# A nanobody against a phage tail assembly chaperone-like protein

The target was a phage tail assembly chaperone-like domain-containing protein.

Target sequence: MIYKKAYPGNPLTTMEHLRQGRNNLLNACDWTQMPDCQLTNTEKAAWATYRQQLRDLPATYSNDNNIEDIVWPQTPID

Starting nanobody, numbered sequentially along the chain: EVQLVESGGGLVQAGGSLGLSCSASGLTSRLLSMGWYRQAPGKQREFVARIDVAGRIDYADTVKGRFTISRDNAKNTVYLQMNSLKPEDTAVYYCSSEDIFGEDYWGQGTLVTVSS

The structures and binding effects described here, however plausible, were computed rather than measured.

## CDR2 and CDR3 near target W31 and G21

The first candidate combined R56F and I100L and, next to the starting nanobody, was predicted to bind far worse. Binder R56 had rested against target W31, while binder I100 lay against target G21, L25 and W72, its backbone hydrogen-bonded to N24. The variant had no reliable placement on the target, and neither swap could be blamed individually.

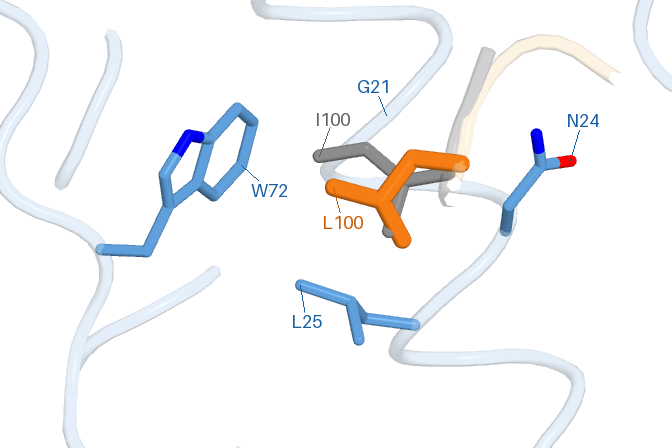
I100L beside target G21, N24, L25 and W72, with the old side chain gray, the new one orange and target residues blue. Only one of the repeated predictions is pictured each time, with dashes for its possible hydrogen bonds; the text counts only contacts that most of the models share.

With R56A alone in place, the binder was predicted to underperform the current lead, still the starting design. No dependable complex emerged. Arginine can lay its long chain and guanidinium group against a tryptophan ring, and alanine was probably too short to cover target W31.

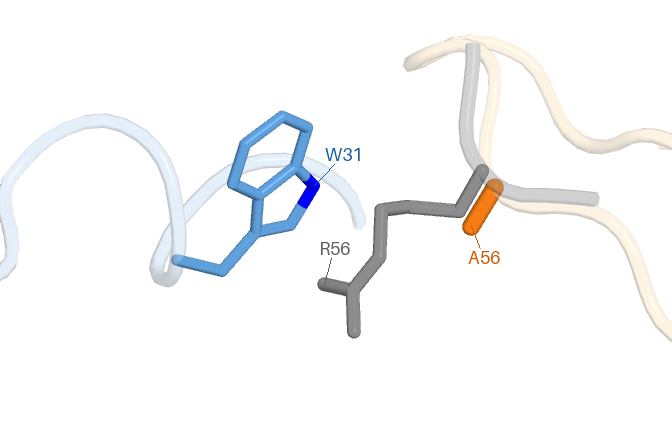
R56A beside target W31.

For predicted binding, R56S with F101L was harmful. Binder F101 had packed against target H17, G21 and I67. The new arrangement was uncertain, but leucine offers less flat surface than phenylalanine, and serine would struggle to reach target W31, so either swap could have contributed.

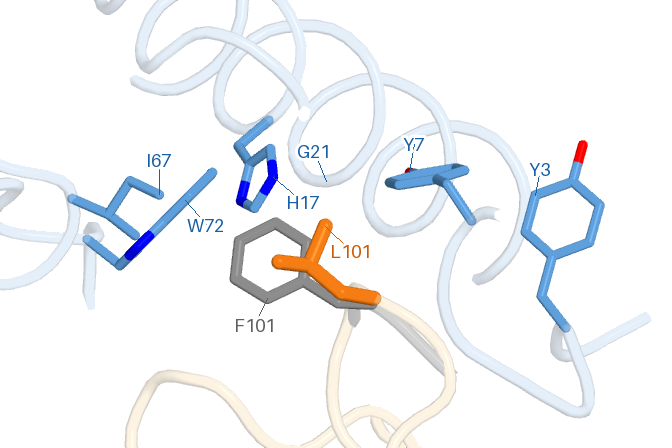
F101L among target H17, G21, I67 and W72.

For V53S with R56V, the prediction was greatly weakened binding. Binder V53 had met target L25 and T75, and the variant could not be placed with confidence. The pair plausibly gave up nonpolar contact there as well as the arginine's cover of target W31.

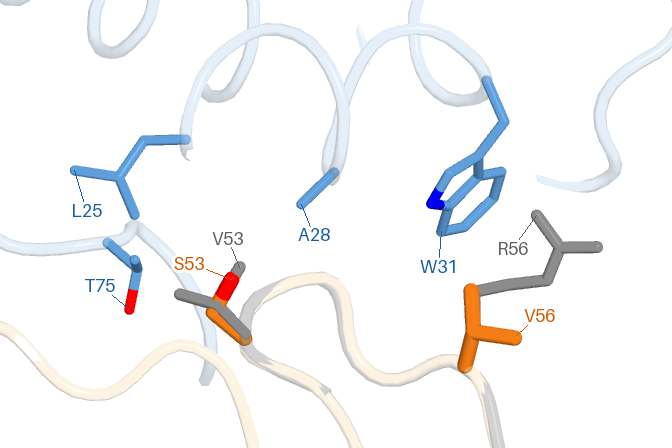
V53S and R56V laid onto the earlier pose, near target L25, A28, W31 and T75.

## The site around target C29 and W47, and the CDR3 loop

Modelled binding improved under A54S, and this candidate became the current lead. The binder's alanine had nestled against target C29, W31 and W47. Serine kept that packing and added hydrogen bonds to target W31 and the backbone of A28. Its hydroxyl was apparently small enough to fit while satisfying polar groups in a largely nonpolar site.

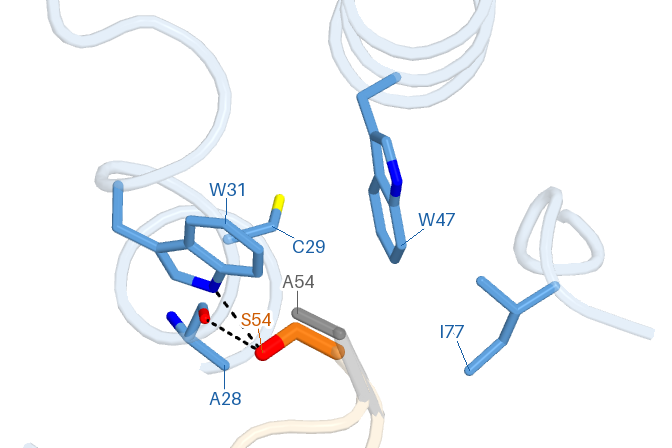
A54S among target A28, C29, W31 and W47.

Taken together, S54L and F101S gave a candidate expected to bind far less tightly than the current lead. It found no convincing orientation. Leucine lacks the hydroxyl that binder S54 had used, and serine removed the ring that had met target H17, G21, I67 and W72, so both loops may have suffered.

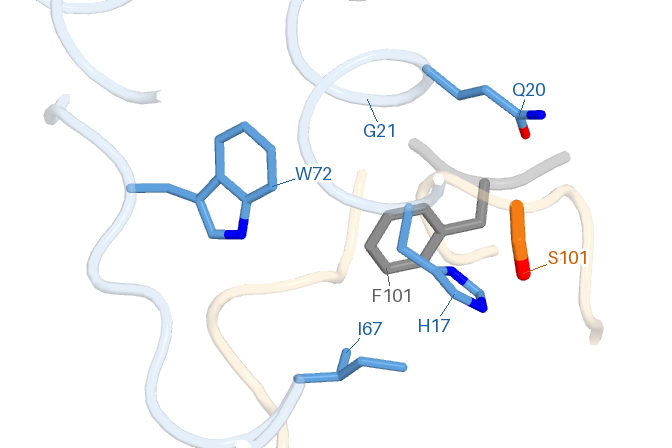
F101S near target H17, Q20, G21, I67 and W72.

Next to the current lead, the D104S variant was predicted to bind about equally well, and it was not kept. Neither residue made lasting contact with the target, which probably explained why the charge at this CDR3 position mattered little.

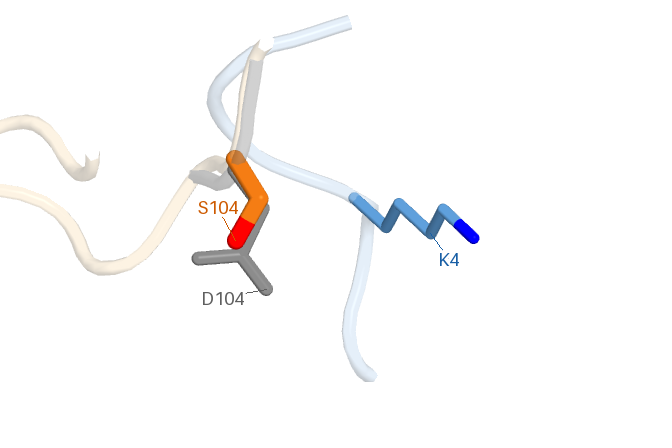
D104S with target K4.

With I100K in place, the binder appeared in the model to fall far short of the current lead. Isoleucine had occupied the nonpolar patch at target G21, L25 and W72. No trustworthy complex was obtained, and the cost of burying lysine's charge there was a likely reason.

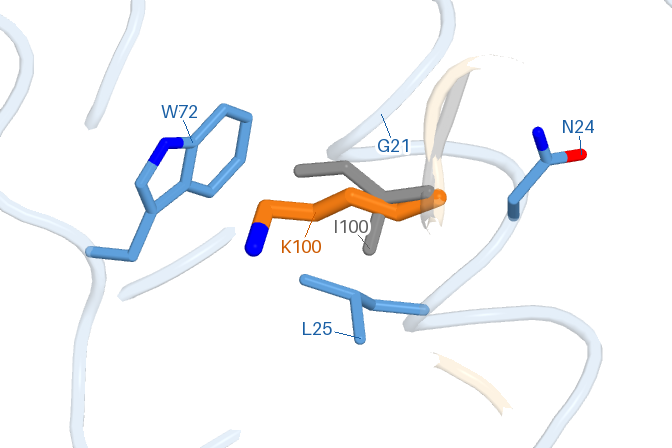
I100K beside target G21, N24, L25 and W72.

For computed binding, S54Y was very harmful. The binder's position became uncertain. Tyrosine retains a hydroxyl, but at the end of a large ring that probably could not fit where serine had bonded to target A28 and W31.

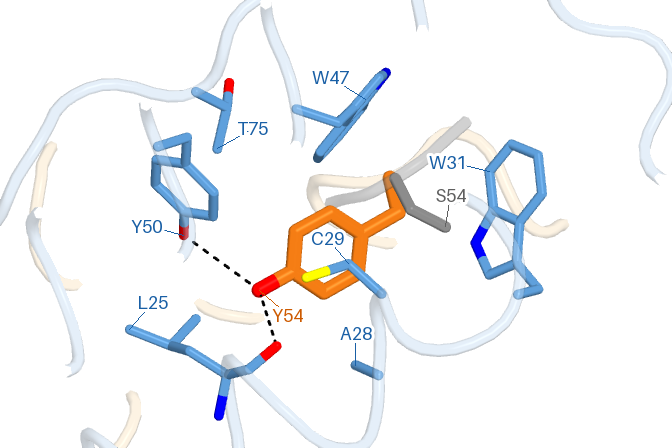
S54Y among target A28, C29, W31, W47 and Y50.

The pair S54V and G102R drew a prediction of much weaker binding. Binder G102 had only grazed target Y3 and K4, and without a reliable structure the arginine's role was unknown. Valine put a branched, nonpolar group in place of the binder's hydrogen-bonding serine, a plausible cause that this candidate did not isolate.

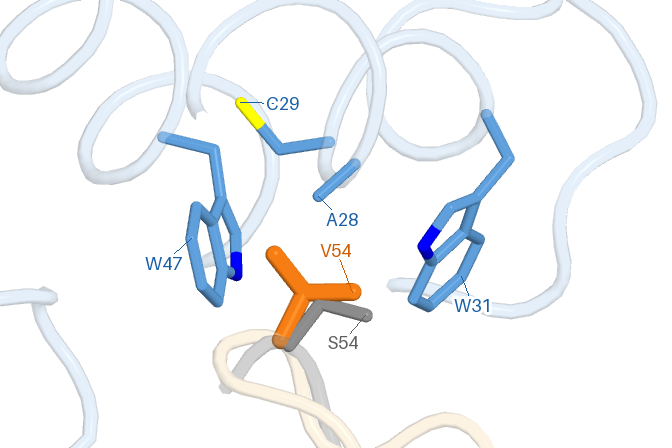
S54V beside target A28, C29, W31 and W47.

Predicted binding under V53L was severely impaired. In the current lead, valine had lightly brushed target L25, A28, W47, T75 and I77, whereas leucine pressed against A28, W47 and T75. Meanwhile binder S54 lost its hydrogen bond to target A28 and its packing with C29, and binder R30 lost a salt bridge to target E68. The larger side chain seemed to gain its contacts by unseating more valuable ones.

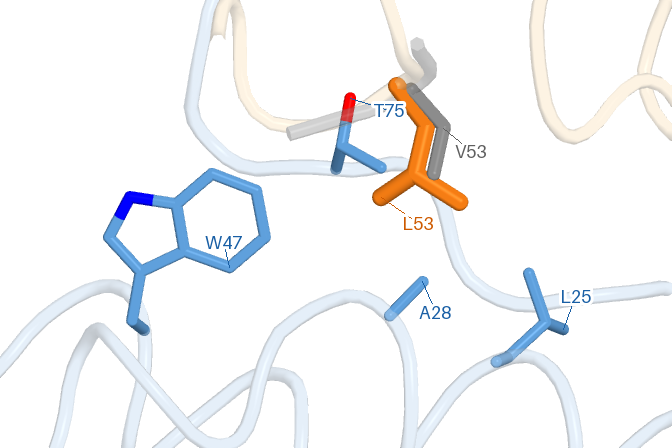
V53L near target L25, A28, W47 and T75.

## CDR1 and CDR2 around target E68, D78 and A28

As a pair, R30K and G102T were expected to tighten binding, and both joined A54S in the current lead. The nanobody shifted on the target. Where arginine had paired with target E68, lysine formed a salt bridge to D78 and lay against L25. Threonine skimmed target Q20 and N24, whereas glycine had been near Y3 and K4. The gain could not be assigned to either swap alone.

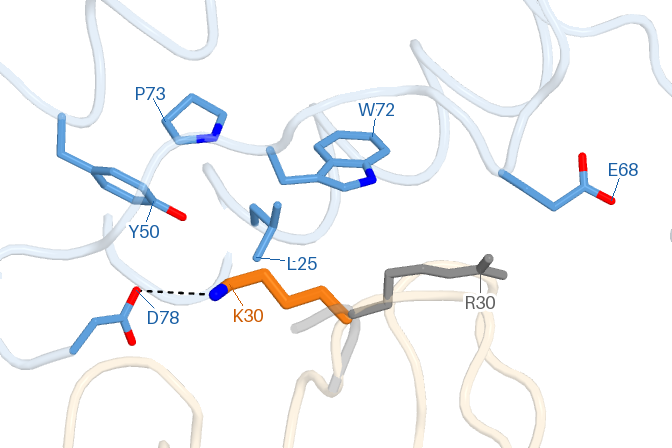
R30K with target L25, E68, W72 and D78.

Compared with the current lead, a candidate carrying S54K and R56K was predicted to bind far worse. It settled into no clear binding mode. A long, charged lysine probably suited the snug site at target C29, W31 and W47 poorly, leaving open whether lysine could replace binder R56 against target W31.

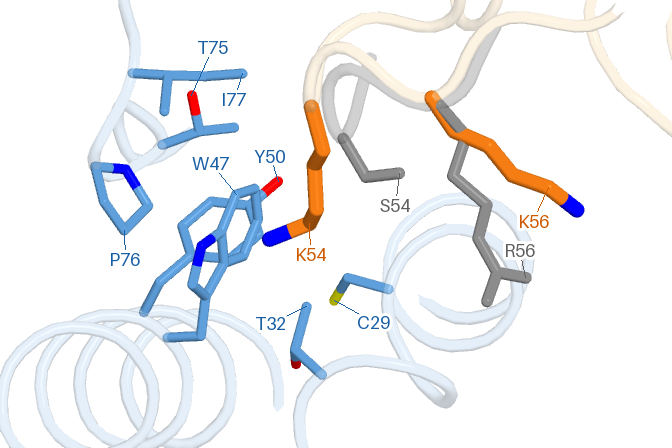
S54K and R56K laid onto the earlier pose, near target C29, T32, W47 and Y50.

With T28R in place, the binder appeared to roughly match the current lead in predicted binding, and the swap was not retained. Threonine had scarcely reached target E68, while arginine formed a salt bridge with it. That pairing may only have repaid the cost of ordering and partly desolvating the side chain.

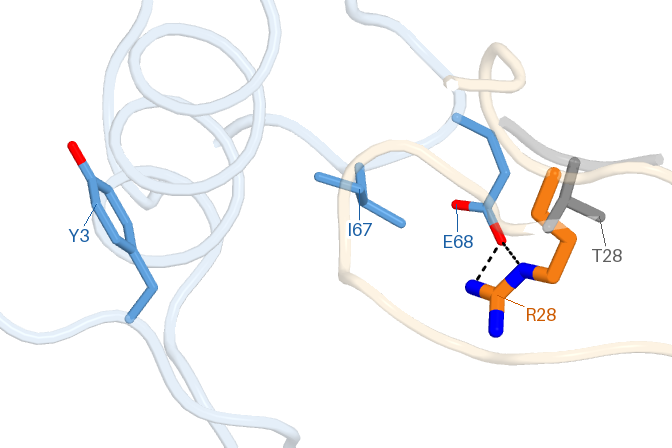
T28R near target Y3, I67 and E68.

For modelled binding, D52Q was detrimental. Both residues made only glancing contact with target A28, but nearby binder S54 lost its packing against target W47. The effect therefore looked indirect, perhaps because aspartate helped to shape CDR2.

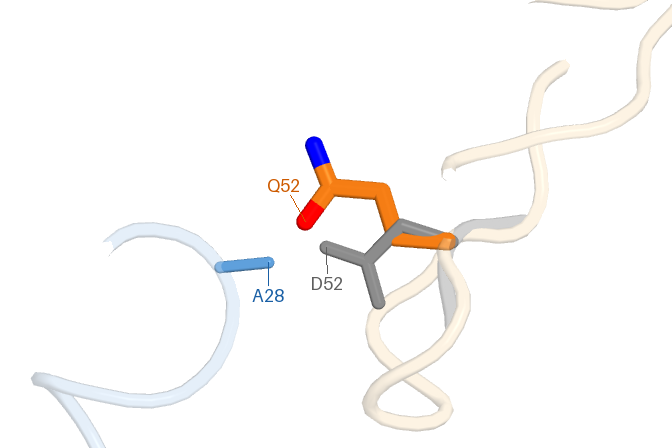
D52Q beside target A28.

For T28I with the reversion K30R, the computed verdict was weaker binding. Isoleucine lost threonine's faint contact with target E68. Arginine gave up lysine's interactions with target L25 and D78 and merely brushed E68 and W72. This suggested that positive charge alone was insufficient at binder position 30, although T28I may have shared the blame.

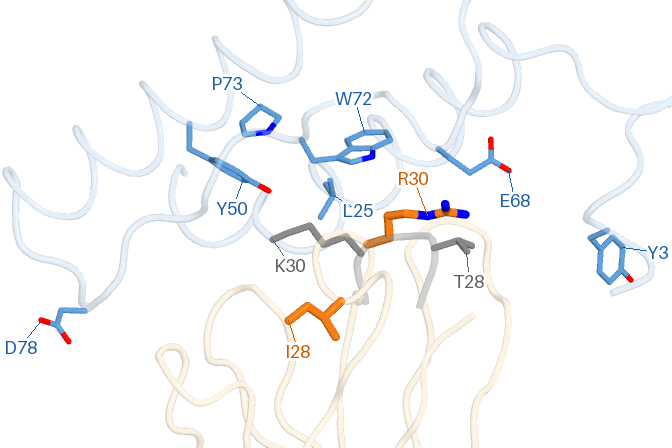
K30R and T28I with target L25, E68, W72 and D78.

Binding under K30E was predicted to be greatly impaired. The nanobody moved, and glutamate lay against target W72, with the L25 packing and D78 salt bridge gone. Reversing the charge probably turned attraction to target D78 into repulsion.

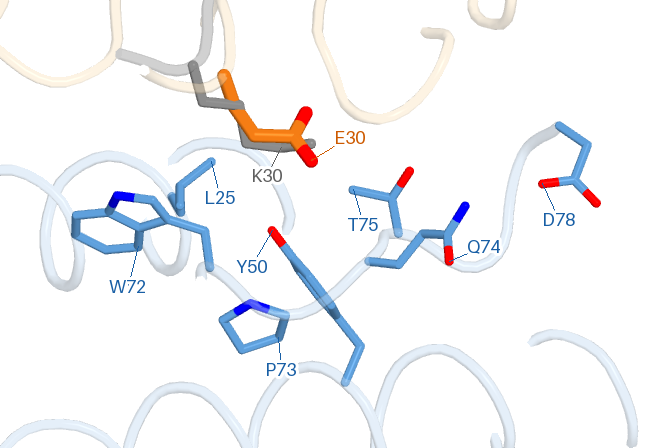
K30E near target L25, W72 and D78.

## CDR3 beside target Q20 and N24

Taken alone, T102N gave a candidate expected to bind more tightly than the current lead, and it was kept. Threonine had hardly touched target Q20 and N24, whereas asparagine hydrogen-bonded to both. These residues sit one helical turn apart, and an amide that both donates and accepts hydrogen bonds seemed well suited to bridging them.

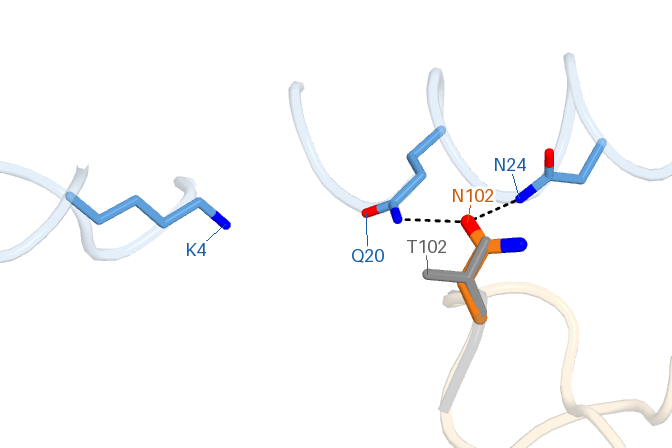
T102N with target K4, Q20 and N24.

## The whole interface

The best design overall carried R30K, A54S and G102N relative to the start. It was predicted to bind far better than the starting nanobody, with a confidently modelled interface.

Final sequence: EVQLVESGGGLVQAGGSLGLSCSASGLTSKLLSMGWYRQAPGKQREFVARIDVSGRIDYADTVKGRFTISRDNAKNTVYLQMNSLKPEDTAVYYCSSEDIFNEDYWGQGTLVTVSS

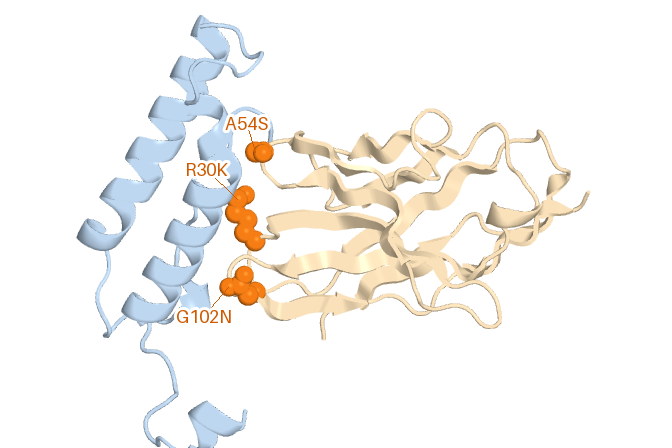
The final complex, with the target pale blue, the binder pale orange and the side chains changed by R30K, A54S and G102N as orange spheres.

The predictions favored nonpolar packing around target G21, L25 and W72, supported by well-placed polar groups. In CDR3, that meant hydrophobic I100 and aromatic F101, with the amide of N102 reaching target Q20 and N24. In CDR1, binder L32 covered target N24 and L25, while K30 lay against target L25 and paired with D78. Framework N73 added a hydrogen bond to the backbone of target I77.

In CDR2, the predictions favored retaining D52 and a compact V53, with a small hydroxyl-bearing S54 for target A28 and W31, and a long R56 against that same tryptophan. They argued against extra bulk at binder positions 53 and 54, a shortened side chain at 56, a positive charge at 100 and a negative one at 30. Added contacts were no guarantee of better predicted binding, especially when they disturbed binder S54.